# Nanobody substitutions against a Ferroplasmaceae formyltransferase family protein

Target sequence (formyltransferase family protein from Ferroplasmaceae, possibly a single domain of it): MMENAIITNISATTTARFSGCTIHFATNDVDNGPIIDQRIVNVDDYDTPESLEEKIHEQEHKALVFSINLVLSGNYEINGKRVIRKL

Starting binder sequence (a 120-residue nanobody, or VHH): DVQLVESGGGLVQAGGSLGLSCAASGTSISGNAMGWYRQAPGKQREMVATSIDPGMPVYADSAKGRFTISRDNAKNTVYLQMNSLKPEDTAVYYCNYLNLSDPRRPEAYWGQGTQVTVSS

Co-folded model of the target and the binder:
Amino acid sequence: MMENAIITNISATTTARFSGCTIHFATNDVDNGPIIDQRIVNVDDYDTPESLEEKIHEQEHKALVFSINLVLSGNYEINGKRVIRKL
Amino acid sequence: DVQLVESGGGLVQAGGSLGLSCAASGTSISGNAMGWYRQAPGKQREMVATSIDPGMPVYADSAKGRFTISRDNAKNTVYLQMNSLKPEDTAVYYCNYLNLSDPRRPEAYWGQGTQVTVSS
């Protein structure tokens, strides 16, 4: 059922130097919708998948709070796959 | 069309507990974000908790560890369990439904609010 309006994707790959999460709108298309926010975390040499996921979830929480408030305010436009914030 | 009806507010002593519920009609809450917001006198309305479906709920710092949002999609209802209440939790609590069927035209729906008063 494709009813979730806001979706997060997490990349927890310990072989990269950077990881993070993406908050985006849901669409009926199997592809991801327009991106609302992204957060980057560094992958430290001794991170496990579990420790990296914890770091990502902290940023994901902050990104979700920001994204929900932005959407409620209506202070944005959508241009293709890009969300443009209005100031 | 879409209606949200909050219930469960009232007067409670500091340290006490209170459960709020919000019944939705005219739409399904399944797969949609539902939230609780509050507004104290002289302050702006602020997020308390948001339920994402699917996903982990999101809480304001002031609510973490004390409040729990939950949902029952079959009853089309969202709940807020408030424990360890403090006088600063005194506010009108509002249920929110966010319709993002068209992300270009977000539609926020709000209940009428329920008063929570925490006495010291």

The site combines a helical face of the target (H61, L64, V65, I68, N69, V71, L72) with strand residues (I6, T8, F25, Y76, I78) and loop residues (N4, A5, A26). In the starting design, the binder's CDR2 and framework lie against the helix, and its CDR3 runs from the end of that helix onto the strands. CDR1 and CDR2 both hydrogen-bond to target N4. Nanobody positions are numbered sequentially along the chain, not by an antibody scheme.

All structures and binding outcomes here are in silico predictions, not measurements. Each candidate is built on and compared with the baseline, meaning the best design up to that point, which is initially the starting sequence.

## 1. L98->V

Substituting L98->V in CDR3 has a strongly negative predicted effect. The original leucine packs against target V71 and L72, whereas the valine candidate cannot be placed on the target with confidence. Valine is still hydrophobic, but it is shorter and branches closer to the backbone, so it may fail to reach this part of the helix. The baseline keeps L98.

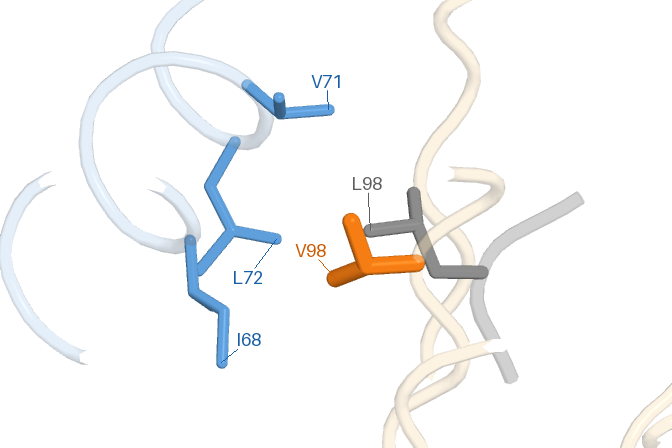
L98->V beside target I68, V71 and L72, with the old side chain in gray, the new one in orange and target residues in blue. These views use one predicted model apiece and draw its polar contacts as dashes; the description keeps to bonds found in a majority of the models.

## 2. V58->N and L100->Y

With V58->N in CDR2 and L100->Y in CDR3, predicted affinity is far lower. In the baseline, V58 rests on target H61, L64 and V65, while L100 sits among target A5, I6, F25 and V71. The candidate has no reliable bound arrangement. Asparagine brings a polar amide to a largely nonpolar surface, and tyrosine may be too bulky for the leucine's space, but this pair does not separate the two possibilities. Neither substitution is kept.

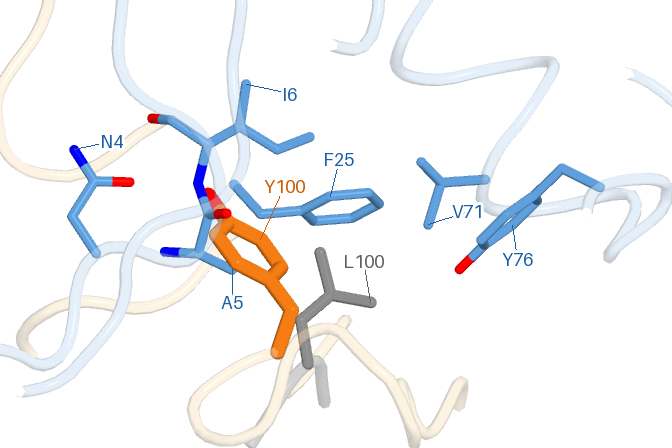
L100->Y overlaid on the baseline pose, with target N4, A5, I6, F25, V71 and Y76.

## 3. P54->S

The CDR2 substitution P54->S leaves predicted affinity about the same. Proline packs on target N4 and hydrogen-bonds to it through the backbone. Serine gives up the packing but still makes a hydrogen bond to N4. A small polar residue seems to serve as well as the ring beside this polar loop residue, and the baseline is unchanged.

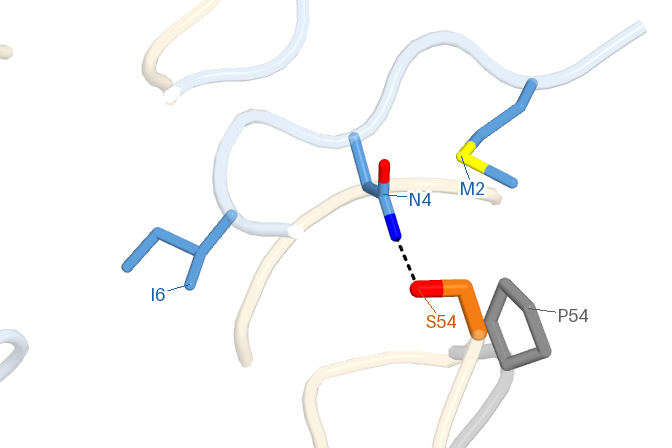
P54->S near target M2, N4 and I6.

## 4. T50->Q and P103->L

The candidate carrying T50->Q in CDR2 and P103->L in CDR3 underperforms heavily in silico. T50 originally packs on target I68, and P103 packs on target F25 while its backbone hydrogen-bonds to target Y76. No dependable complex emerges after the change. A long polar glutamine could fit poorly against I68, or leucine could alter the CDR3 turn, but neither is tested alone. Both are discarded.

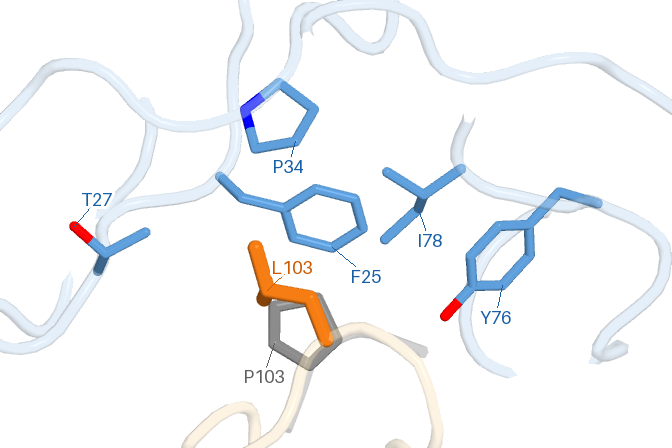
P103->L with target F25, T27, P34, Y76 and I78.

## 5. Y59->S

For Y59->S in CDR2, the predicted effect is neutral. Y59 hydrogen-bonds to target H61 through its backbone, whereas the serine only grazes target H61 and V65. Elsewhere, binder M56 begins to pack on target H57. The aromatic ring appears dispensable, which is consistent with the original contact being a backbone one, although the new packing might also offset a loss. Y59 stays in the baseline.

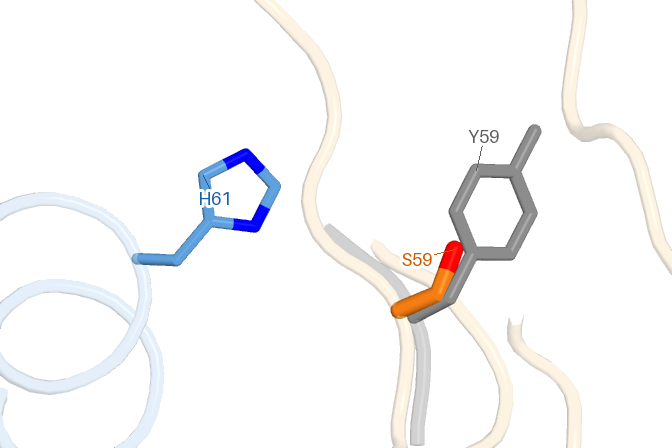
Y59->S next to target H61.

## 6. L98->A

Predicted affinity is much lower with L98->A in CDR3. The leucine's packing on target V71 and L72 gives way to a complex that cannot be modelled convincingly. Alanine removes even more of the side chain than valine does. Taken together, the two results suggest that this position needs leucine's length as well as its nonpolar character, and L98 is retained.

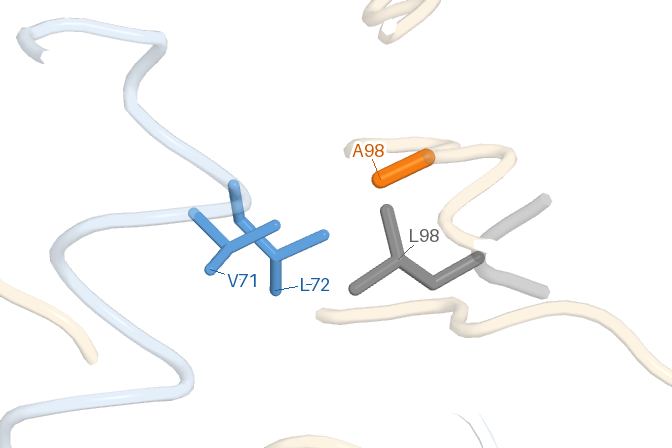
L98->A opposite target V71 and L72.

## 7. G31->D and D53->V

Combining G31->D in CDR1 with D53->V in CDR2 makes little difference to predicted affinity. Both original residues hydrogen-bond to target N4 through their backbones. In the candidate, D31 sits close to the like charge of target E3, and V53 only brushes target A5. Losing these bonds and bringing two acids together has no evident net cost, perhaps because this edge of the interface is exposed to solvent. The pair is not carried forward.

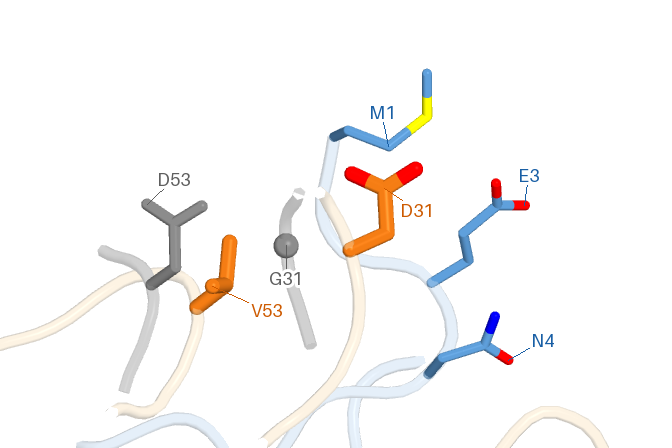
G31->D and D53->V with target M1, E3 and N4.

## 8. G31->D and P103->Y

The pair G31->D in CDR1 and P103->Y in CDR3 performs on a par with the baseline in silico. D31 trades the glycine's backbone bond to target N4 for glancing contact with target M2, E3 and N4. Y103 loses the proline's backbone bond to target Y76 but spreads its ring over target F25, P34 and I78.

Elsewhere, binder I52 gains packing on target I68 and binder N96 on target L72, while binder R104 and P106 lose theirs on target I78 and Y76, respectively. Gains and losses may cancel, and proline is evidently not the only residue tolerated at binder position 103. The baseline stands.

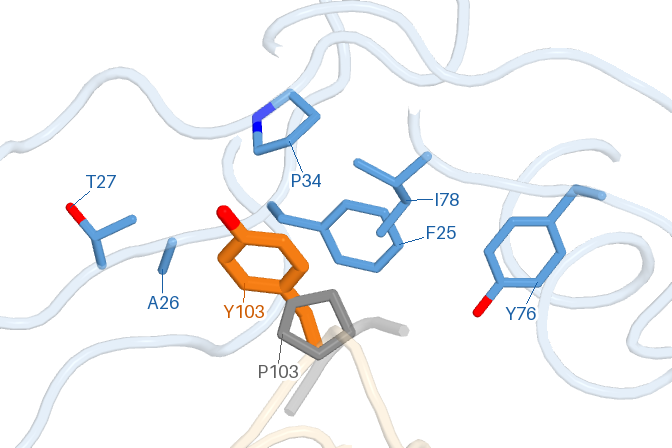
P103->Y with target F25, A26, T27, P34, Y76 and I78.

## 9. V58->I and P103->R

Together, V58->I in CDR2 and P103->R in CDR3 have a negative predicted effect. I58 still packs on target H61 and L64 but lacks the valine's contact with target V65. R103 preserves the proline's contacts with target F25 and Y76, and adds packing on target I78 and a hydrogen bond to the backbone of target A26.

The extra contacts therefore do not yield a better prediction. Isoleucine may fit the helix less snugly, or arginine may pay a price for partly burying its charge. The cause is unresolved, and neither substitution is adopted.

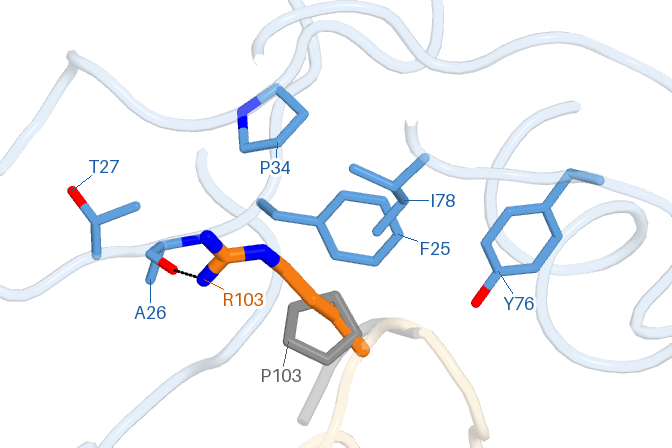
P103->R with target F25, A26, T27, P34, Y76 and I78.

## 10. I52->Y and P106->L

Introducing I52->Y in CDR2 and P106->L in CDR3 gives a far lower predicted affinity. In the baseline, I52 packs on target L64 and P106 on target Y76, but the candidate finds no well-defined position on the target. Tyrosine could crowd the helix, and removing proline could loosen CDR3. Either or both may be responsible, and the baseline keeps its original residues.

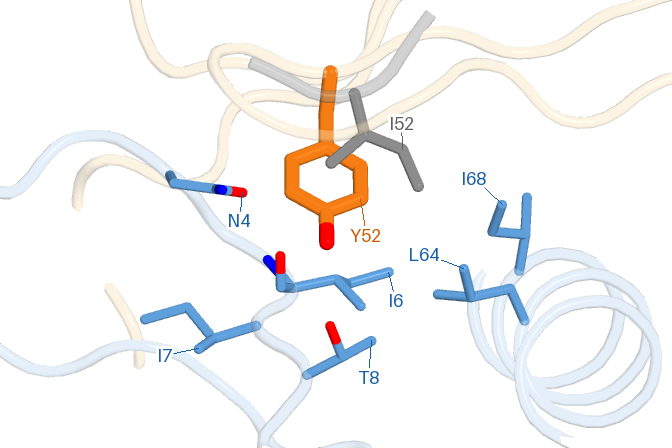
I52->Y overlaid on the baseline pose, with target N4, I6, I7, T8, L64 and I68.

## 11. D53->S

On its own, D53->S in CDR2 has no appreciable predicted effect. The aspartate's backbone bond to target N4 is replaced by a hydrogen bond from the serine. Binder I52 also gains packing on target I68, binder M56 on target L64, and binder R104 bonds to the backbone of target I78. These additions do not translate into a gain, though the acidic side chain seems unnecessary. The baseline is left as it is.

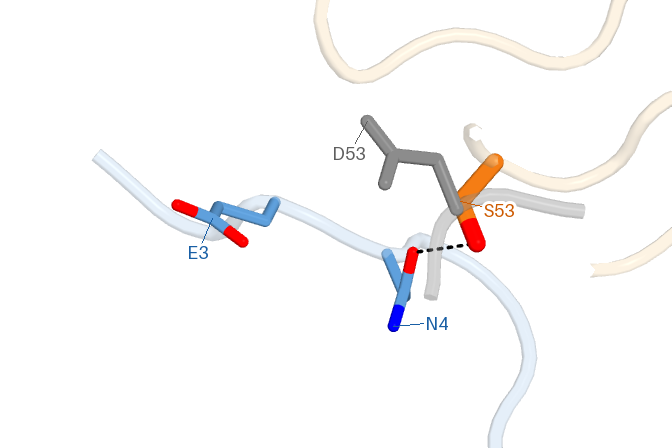
D53->S near target E3 and N4.

## 12. A33->L

The candidate with A33->L in CDR1 outperforms the baseline in silico. Alanine makes no consistent contact with the target, whereas leucine reaches target A5 and I68. Binder N96 also comes to pack on target L72. The longer nonpolar side chain probably fills unused space between the target's N-terminal segment and its helix. This candidate becomes the baseline, carrying L33 forward.

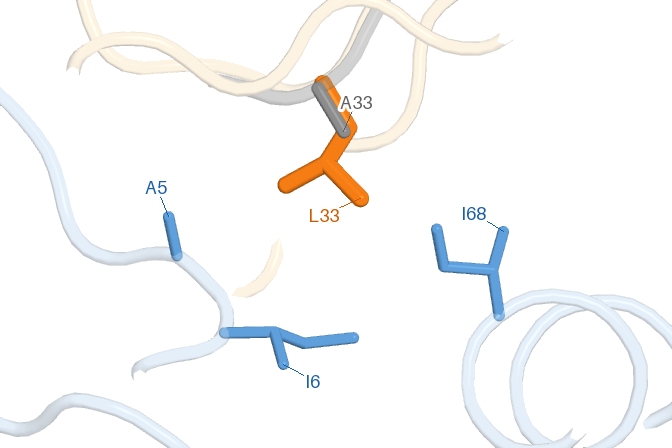
A33->L with target A5, I6 and I68.

## 13. M56->R

Predicted affinity is essentially unchanged by M56->R in CDR2. The methionine has no persistent target contact in this baseline, while arginine both packs on and hydrogen-bonds to target H57. Binder N96 loses its packing on target L72. An exposed hydrogen bond competes with water and may add little, or the gain and loss may balance. M56 remains.

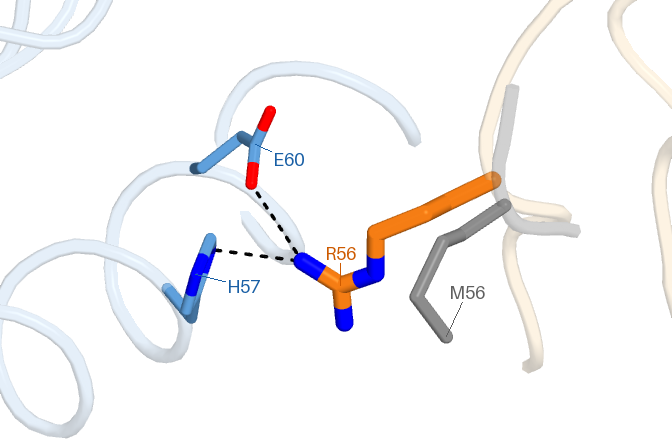
M56->R near target H57 and E60.

## 14. V58->N

The single CDR2 substitution V58->N has a large negative predicted effect. Asparagine hydrogen-bonds to target H61 but gives up the valine's packing on target H61, L64 and V65. Binder M47, K64 and N96 also lose their packing on target I68, H61 and L72, respectively, while binder P103 gains contact with target I78.

The losses extend along the helix, suggesting that valine helps seat the whole binder there. This substitution could also account for the outcome of candidate 2, which leaves the effect of L100->Y unknown. The baseline keeps V58.

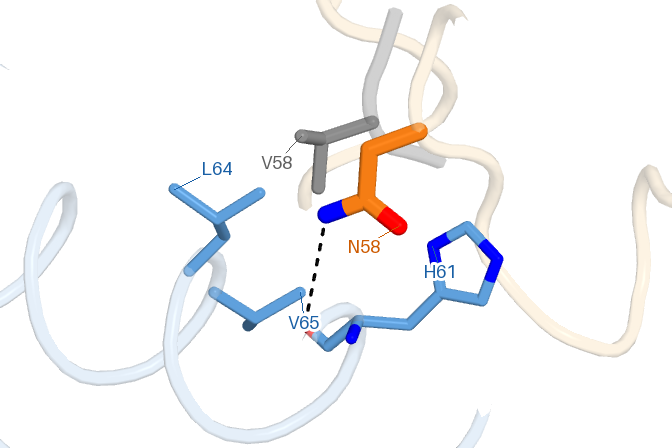
V58->N against target H61, L64 and V65.

## 15. L98->S and S101->I

With L98->S and S101->I, both in CDR3, the candidate underperforms by a wide margin in silico. In the baseline, L98 packs on target V71 and L72, and S101 has no regular target contact. The candidate's placement is too uncertain to describe new contacts. A short polar serine at position 98 is the likelier cause, given the valine and alanine results, although S101->I may contribute. Neither is retained.

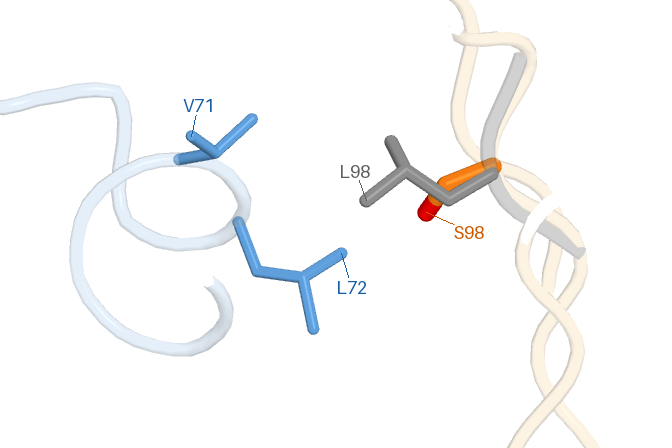
L98->S overlaid on the baseline pose, with target V71 and L72.

## 16. D53->S and P57->A

The predicted effect of D53->S with P57->A, both in CDR2, is positive. Neither original residue has a steady target contact in this baseline, and the replacements touch only lightly: S53 on target N4 and A57 on target H61. Binder I52 gains packing on target I68 and binder M56 on target L64, while binder L98 loses contact with target V71.

Replacing proline may let CDR2 settle against the helix. However, P57->A is never tested alone, and D53->S produces the same packing gains with a neutral outcome on the starting design, so the contacts do not fully explain the result. The credit belongs to the pair, and both enter the baseline.

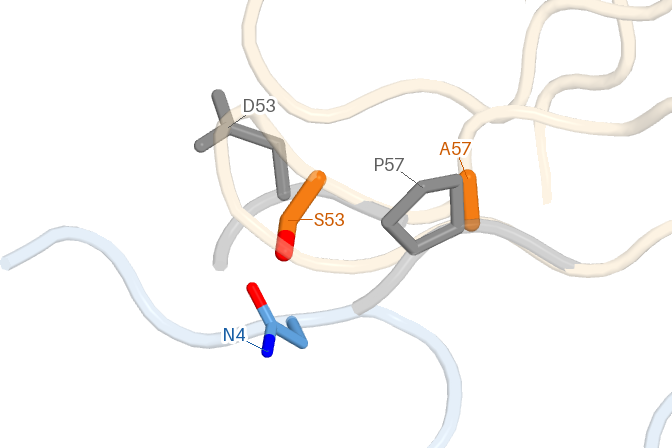
D53->S and P57->A, shown with target N4.

## Resulting design

The best design overall is candidate 16, which carries A33->L, D53->S and P57->A. Its predicted affinity is far higher than that of the starting nanobody, and its modelled interface is moderately confident.

Final binder sequence: DVQLVESGGGLVQAGGSLGLSCAASGTSISGNLMGWYRQAPGKQREMVATSISPGMAVYADSAKGRFTISRDNAKNTVYLQMNSLKPEDTAVYYCNYLNLSDPRRPEAYWGQGTQVTVSS

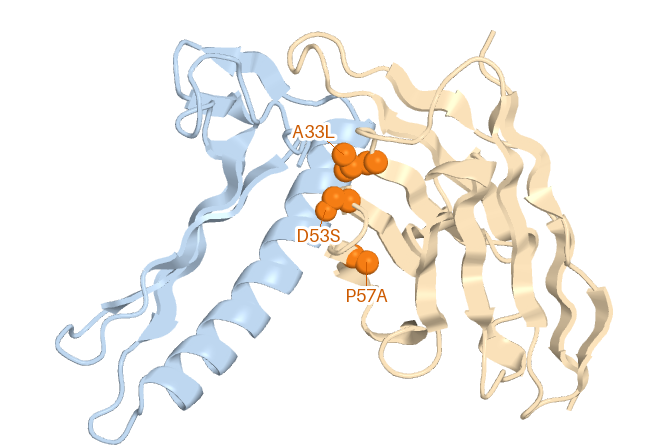
The whole final complex, with the target in pale blue, the binder in pale orange and side chains that differ from the start as orange spheres.

## What the target wants from a binder

The predictions favor close, mostly nonpolar packing along the target helix. Binder V58 covers target H61, L64 and V65, and binder L33, M47, T50 and I52 converge on target I68. Binder L98 meets target L72, supported by binder Y37, N96 and W110. The clearest preferences are a compact hydrophobic valine at binder position 58, leucine over shorter side chains at 98, and leucine over alanine at 33.

Beyond the helix, binder L100 packs on target A5, I6 and V71, while binder P103 and R104 combine packing with backbone-mediated hydrogen bonds around target F25, Y76 and I78. Binder positions 31, 53, 54, 56 and 59 appear more permissive, and small residues at 53 and 57 are favored as a pair.

The predictions argue against shortening L98 or trading the packing of V58 for a hydrogen bond. Larger side chains at binder positions 50, 52, 58, 100 and 106 call for caution, although each appears only in an unfavorable pair. Extra polar contacts at the edge of the site bring no predicted gain in these candidates, whereas filling the nonpolar space beside target I68 does.